# An antibody Fv against acetoacetate decarboxylase

The target is acetoacetate decarboxylase (ADC) from Actinomycetes: MIVSPHTRWRGDDLHGRVPVITPVWVRLDALYVRVPGAPEHVVETGLDVTGEVPGRLHGWFPTVKGDWLGVVNFDLAYADGRRDKLHLPDQLVPAYALRPRRT

The starting Fv, numbered sequentially along each chain, is: VH: QVQLVESGGGVVRPGRSLRLSCAASGFTFSRYDMNWVRQAPGKGLEWVAYIDYDGEHKYYRDSVKGRFTISRDDSKNTLYLQMNSLRTEDTAVYYCARDYGFIPDYDGELDYEFVWGLGTTVTVSS VL: DIVMTQSPLSLSVTPGEPASISCRSSQSLDEEDVSPQLDWYLQKPGHSPQLLIYLASNRASGVPDRFSGSGSGTEYTLKISRVEAEDVGVYYCMQMSKAPFTFGQGTKLEIK

Every structure and binding outcome here is predicted by computation, and none has been measured.

## The CDR-H3 loop

What does a long, positive side chain do in place of a CDR-H3 glycine, as in VH G108R? Predicted affinity is essentially unchanged, so the starting design remains the current lead. Gly108 only grazes target Trp68, and the arginine finds no lasting partner. VH Tyr112 comes to rest against target Val20, with no net benefit.

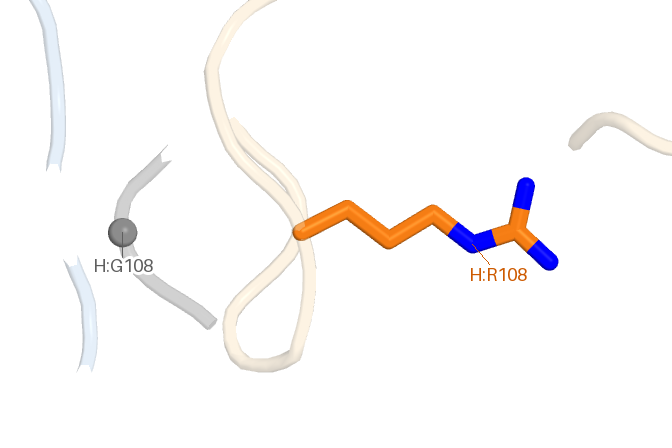
VH G108R is shown with the old binder laid onto the new pose, the old side chain gray and the new one orange; target residues, blue in other close-ups, are too distant to be drawn. The close-ups each come from a single predicted structure, whose polar contacts are dashed; the text counts only contacts that most of the models share.

Can an aromatic ring replace an acid earlier in the loop, with VH D99Y? This variant scores below the current lead. Asp99 forms a salt bridge with target Arg102, whereas the tyrosine variant cannot be placed on the target with confidence. Tyrosine is bulkier and uncharged, and either difference could spoil the pairing with arginine.

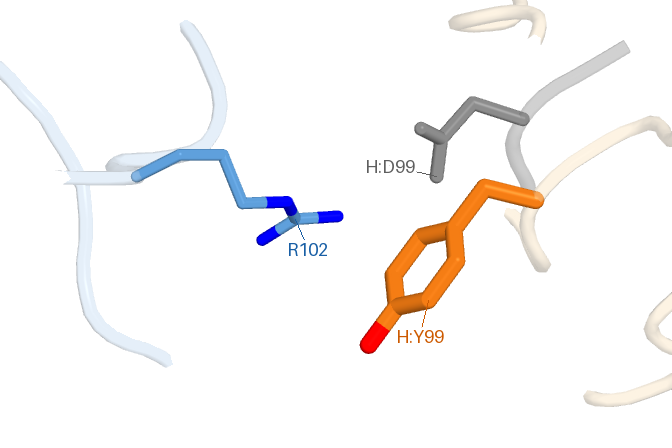
VH D99Y is shown with target Arg102.

Does charge matter further along CDR-H3, where VH E109Q turns an acid into an amide? The modelled interaction stays about as strong, and the substitution is not kept. Glu109 has a salt bridge to target Arg17, while glutamine holds no steady contact. Elsewhere, VL Lys98 packs against target Thr103 as VL Ser97 loses a hydrogen bond to it. This particular salt bridge appears dispensable.

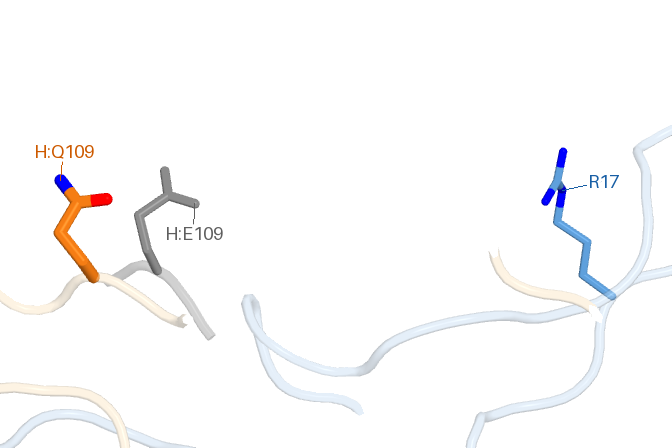
VH E109Q appears beside target Arg17.

What happens when VH P104L puts leucine in the middle of the loop? Predicted affinity decreases sharply. Pro104 lies against target Trp60 and Trp68, and with leucine no reliable binding pose emerges. Both side chains are nonpolar, so hydrophobicity alone seems insufficient. Proline also restrains the backbone, and its compact ring stacks well on aromatic faces.

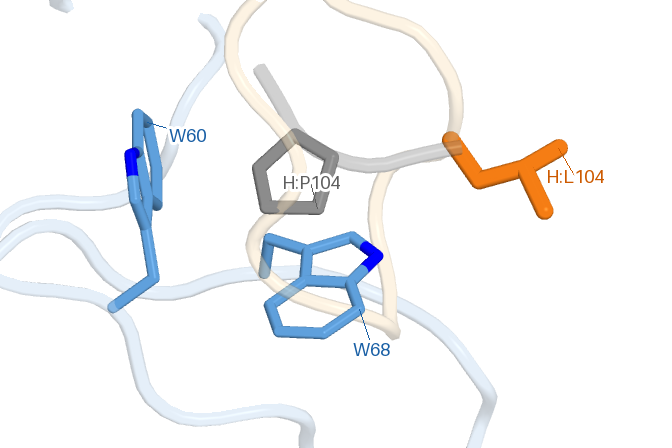
VH P104L is laid onto the earlier design's pose, with target Trp60 and Trp68.

How does a smaller residue fare there, joined by other CDR-H3 changes in VH P104A/L110I/Y112E? The modelled interaction gets weaker. In the current lead, Pro104 meets the two tryptophans, while Leu110 and Tyr112 merely brush target Trp60 and Val18, respectively. The variant's placement is too uncertain to reveal new contacts. Losing the proline ring is a plausible cause, but the branched isoleucine or the new charge could also contribute.

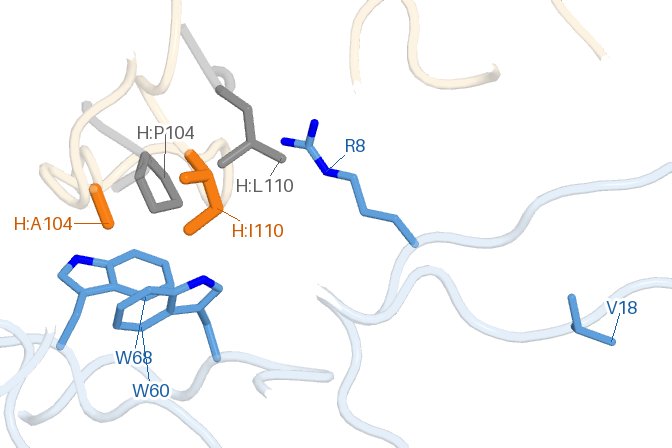
VH P104A/L110I is shown among target Arg8, Val18, Trp60 and Trp68.

## CDR-L1 and CDR-L3 alongside CDR-H3

What follows from modest changes in three loops, VH D99N in CDR-H3 with VL V34I/S97N in CDR-L1 and CDR-L3? Predicted affinity decreases. Beforehand, Asp99 pairs with target Arg102, Val34 sits against target Ile21, Pro23 and Arg56, and Ser97 hydrogen-bonds through its backbone to target Thr103. Afterwards there is no dependable pose. Asparagine keeps aspartate's size without its charge, which may matter, although the VL substitutions cannot be ruled out.

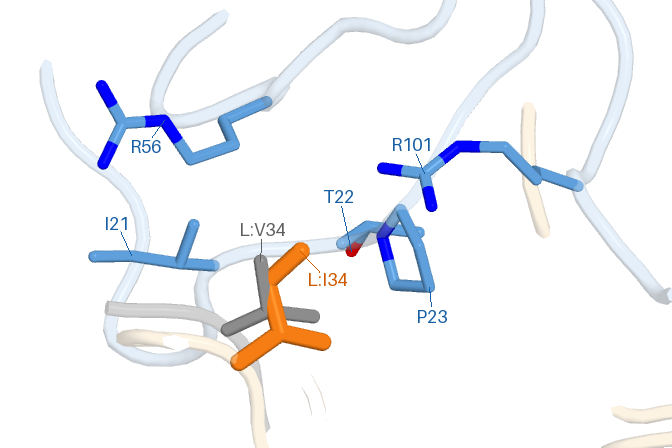
VL V34I is drawn with target Ile21, Thr22, Pro23, Arg56 and Arg101.

And a little more nonpolar bulk in CDR-L3, from VL A99V? The variant scores above the current lead and takes its place. Alanine lightly touches target Thr103, and valine extends that light contact to target Arg102. VH Tyr112 also gains packing against target Val20.

Against this, VH Asp52 loses its salt bridge to target Arg99, VH Tyr59 its hydrogen bond to the target Arg102 backbone, and VH Phe102 its packing with target Leu57. Valine may fit the target's C-terminal end more snugly, but these mixed changes do not clearly explain the gain.

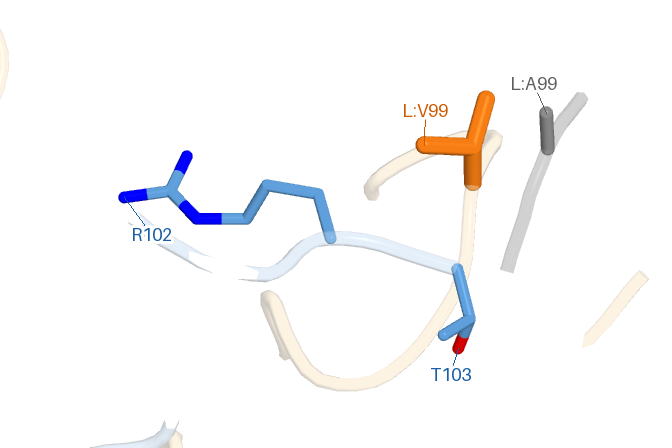
VL A99V is shown next to target Arg102 and Thr103.

With VL Val99 carried forward, what comes of VH D99Q together with VL V34L/S97H? The modelled interaction gets much weaker. In the current lead, VH Asp99 still pairs with target Arg102, Val34 rests on target Pro23 and Arg56, and Ser97 just reaches target Thr103. The variant yields no trustworthy arrangement to compare. Again the acid is neutralized, but the same two VL positions change with it, so the effects cannot be separated.

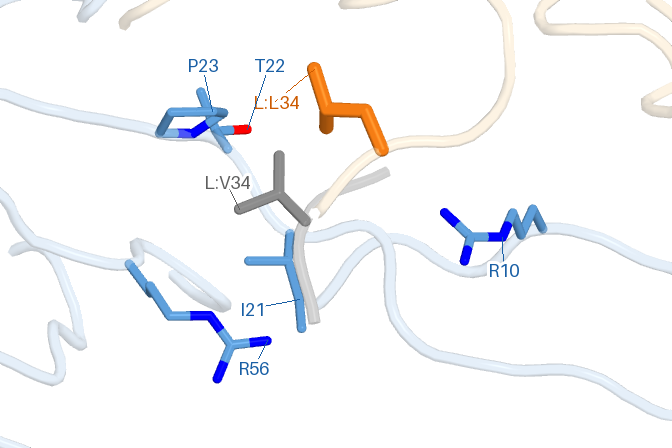
VL V34L appears with target Arg10, Ile21, Thr22, Pro23 and Arg56.

What if VH G101A/F102L/I103V reshapes the stretch just before the CDR-H3 proline? Predicted affinity increases, and all three substitutions pass into the current lead. Leu102 keeps phenylalanine's contacts with target Val24, Trp60, Leu98, Arg99 and Pro100, and adds target Leu57. Val103 keeps isoleucine's contacts with target Trp68 and Ala95, and adds Trp60. Ala101, like the glycine, has no steady partner.

Nearby, VH Tyr100 now meets target Pro100, and VH Leu110 meets target Val18. Smaller aliphatic side chains may settle more closely into this largely hydrophobic patch, and alanine may steady the loop, but the gain belongs to the set.

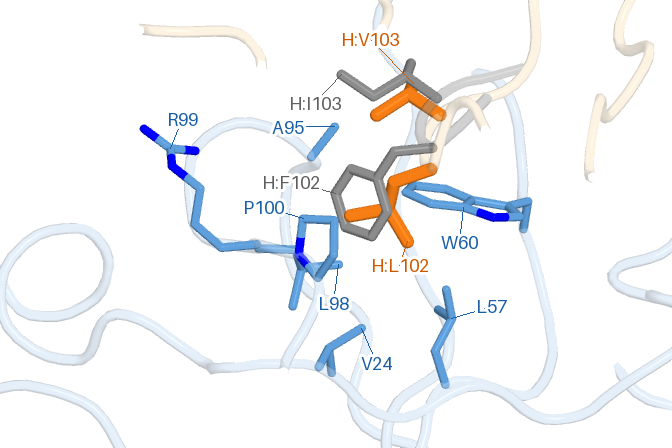
VH F102L/I103V is shown with target Val24, Leu57, Trp60, Ala95, Leu98, Arg99 and Pro100.

## CDR-H2, CDR-H3 and their VL neighbours

How does the interface respond to VH H57Y/G108S with VL E32I, spanning CDR-H2, CDR-H3 and CDR-L1? This combination scores far below the current lead. His57 is only faintly in contact with target Glu52, whereas tyrosine packs against target Arg99. Meanwhile VH Tyr53 loses both its packing on that arginine and its hydrogen bond to the target Leu98 backbone. Ser108 keeps glycine's slight touch on target Leu14 but not on target Trp68, which gains a hydrogen bond from the VH Pro104 backbone.

In VL, Ile32 only skims target Arg56, where glutamate forms a salt bridge. The lost charge pair and competition between the tyrosines are both possible causes.

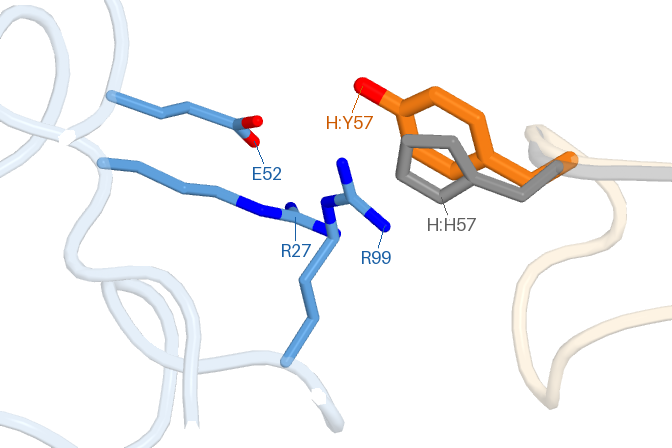
VH H57Y is drawn with target Arg27, Glu52 and Arg99.

Does moving a side-chain branch matter in CDR-H3, with VH L110I alone? Predicted affinity holds about level, and leucine stays. Isoleucine retains the packing against target Val18 and adds target Trp60, while VL Asp33 loses a salt bridge to target Arg56. This tolerance hints that isoleucine is not the main problem in VH P104A/L110I/Y112E, though the surrounding sequence now differs.

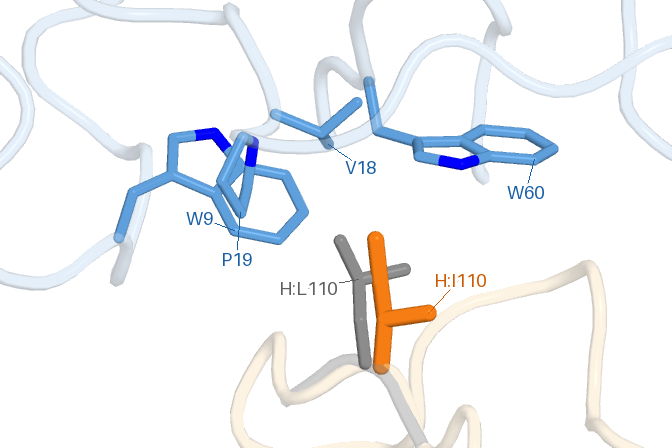
VH L110I appears among target Trp9, Val18, Pro19 and Trp60.

What about VH Y59D/P104F with VL F101E, which puts acids in CDR-H2 and CDR-L3 and an aromatic ring in CDR-H3? There is a large decrease in predicted affinity. In the current lead, Phe101 packs against target Arg102, Tyr59 brushes it, and Pro104 lies on target Trp60 and Trp68. The variant has no convincing pose. Acids near an arginine might seem attractive, but these cost two aromatic side chains, and the proline disappears at the same time.

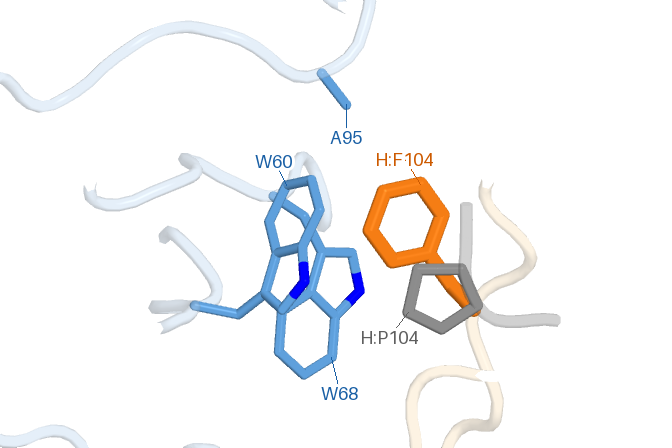
VH P104F is shown with target Trp60, Trp68 and Ala95.

Suppose the charge stays and only the length changes, as with VH D99E in CDR-H3? The modelled interaction gets weaker. Glutamate preserves the salt bridge to target Arg102, yet VH Tyr53 loses its packing on target Arg99 and VH Tyr100 on target Pro100. Accommodating the extra methylene may displace these neighbours. Taken with the tyrosine and amide variants, this suggests that both charge and short reach matter here.

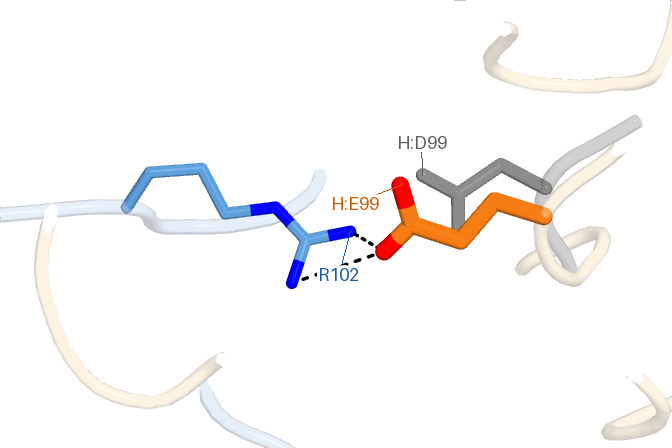
VH D99E is drawn beside target Arg102.

What does the reverse exchange do in CDR-H2, with VH E56D? It scores about even with the current lead and is not adopted. Aspartate keeps glutamate's salt bridge to target Arg27 and adds one to target Arg99. VH Asp54 also packs against that Arg99, and VH His57 against target Trp25. Either acid seems to suit this basic patch, and extra contacts need not mean higher predicted affinity.

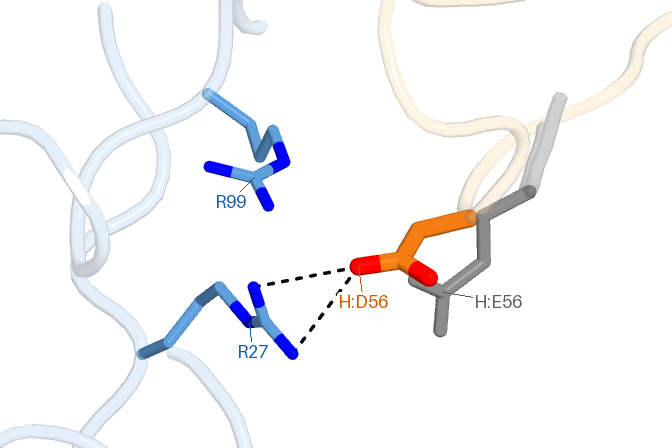
VH E56D appears with target Arg27 and Arg99.

How does the largest aromatic side chain fare in CDR-H3, with VH P104W? Predicted affinity decreases steeply. Proline's packing against target Trp60 and Trp68 gives way to a complex that cannot be modelled confidently. Leucine and tryptophan each do poorly alone, as do alanine and phenylalanine in combinations. Since these range from small to large, proline's shape and backbone restraint offer a likelier common explanation than crowding alone.

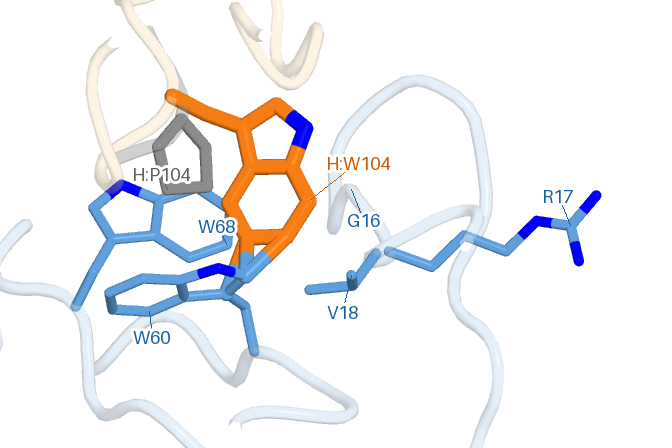
VH P104W is shown with target Gly16, Arg17, Val18, Trp60 and Trp68.

## CDR-L1 and the nearby framework

What does one added methyl group do in CDR-L1, with VL S35T? The modelled interaction gets much stronger, and this variant becomes the current lead. Like serine, threonine packs against target Val20 and shares a backbone-to-backbone hydrogen bond with target Ile21. Its side chain also hydrogen-bonds to the Ile21 backbone, perhaps because branching holds the hydroxyl in a suitable orientation.

The pose shifts as well. Target Arg102 gains packing from VH Tyr100 and a backbone hydrogen bond with VL Val99, and VL Glu32 replaces VL Glu31 as the partner of target Arg101. VH Leu110 leaves target Val18, and VL Asp33 loses its salt bridge to target Arg56. The benefit may therefore come partly from reseating the Fv.

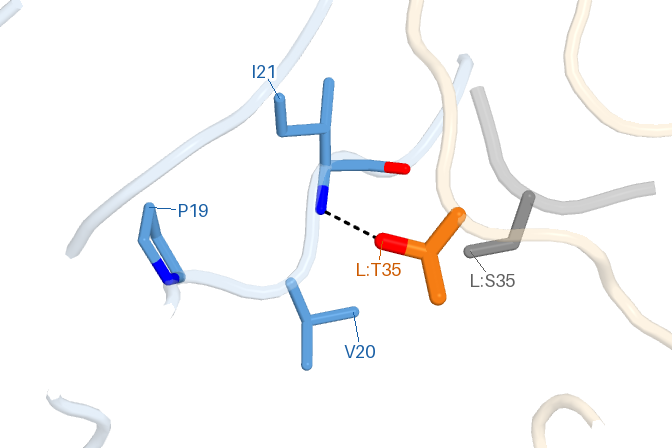
VL S35T is drawn with target Pro19, Val20 and Ile21.

What if that position takes an acid, alongside changes next door and in the framework, in VL V34I/T35D/Y54N? The variant scores far below the current lead. Asp35 retains threonine's contacts and adds packing and a salt bridge with target Arg10. However, Ile34 keeps target Pro23 while losing Ile21, and Asn54 gives up tyrosine's faint contact with target Trp9.

Elsewhere, VH Tyr100 gains target Thr22, and VL Val99 loses its backbone hydrogen bond with target Arg102. The lost contacts may outweigh the new charge pair, but no single substitution can be blamed.

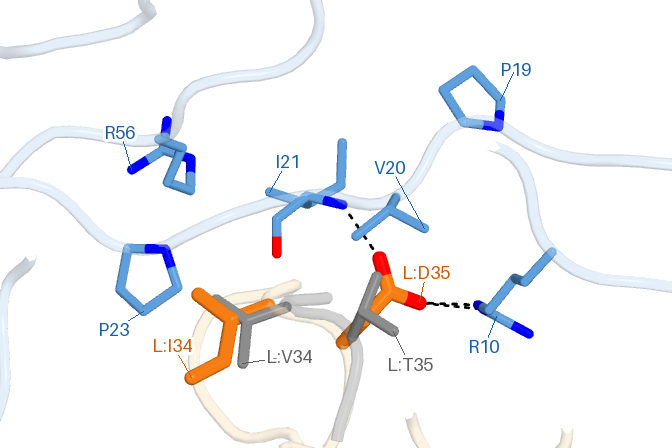
VL V34I/T35D appears with target Arg10, Pro19, Val20, Ile21, Pro23 and Arg56.

## The whole interface

The best design carries VH G101A/F102L/I103V and VL S35T/A99V. It scores far above the starting design, and its interface is predicted with confidence.

Its sequence is: VH: QVQLVESGGGVVRPGRSLRLSCAASGFTFSRYDMNWVRQAPGKGLEWVAYIDYDGEHKYYRDSVKGRFTISRDDSKNTLYLQMNSLRTEDTAVYYCARDYALVPDYDGELDYEFVWGLGTTVTVSS VL: DIVMTQSPLSLSVTPGEPASISCRSSQSLDEEDVTPQLDWYLQKPGHSPQLLIYLASNRASGVPDRFSGSGSGTEYTLKISRVEAEDVGVYYCMQMSKVPFTFGQGTKLEIK

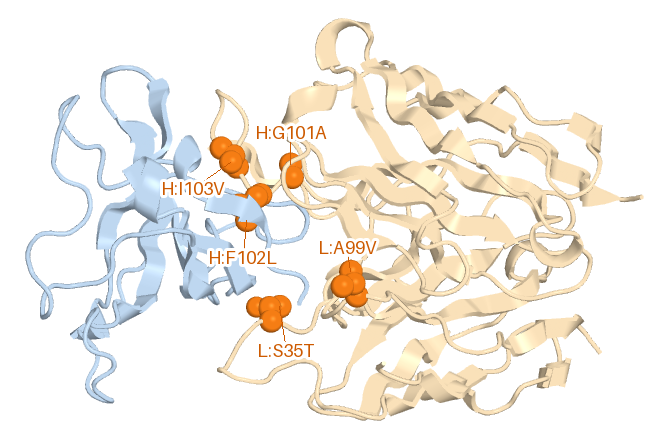
The final complex is shown with the target pale blue, the binder pale orange and the side chains that differ from the start as orange spheres.

So what does this target want from a binder? The predictions favor compact nonpolar side chains in CDR-H3: VH Leu102 against target Val24, Leu57 and Leu98 through Pro100, and VH Val103 and Pro104 against target Trp60 and Trp68. Leu102 and Val103 are supported only as a set with VH Ala101. In VL, they favor small branched residues, with Thr35 bonding to the target Ile21 backbone, Val34 beside it on target Ile21 and Pro23, and Val99 against target Arg102.

Around these, the favored design meets the target's arginines with acids. Short VH Asp99 pairs with Arg102, which is flanked by VH Tyr50, VH Tyr100 and VL Phe101. VH Asp54 and Glu56 face the Arg27 and Arg99 patch, and VL Glu32 pairs with Arg101.

The predictions argue against replacing VH Pro104, against lengthening or neutralizing VH Asp99, and against judging a substitution by its salt bridges alone. VH positions 56, 108, 109 and 110 tolerate the single substitutions tried, with no clear gain in predicted affinity.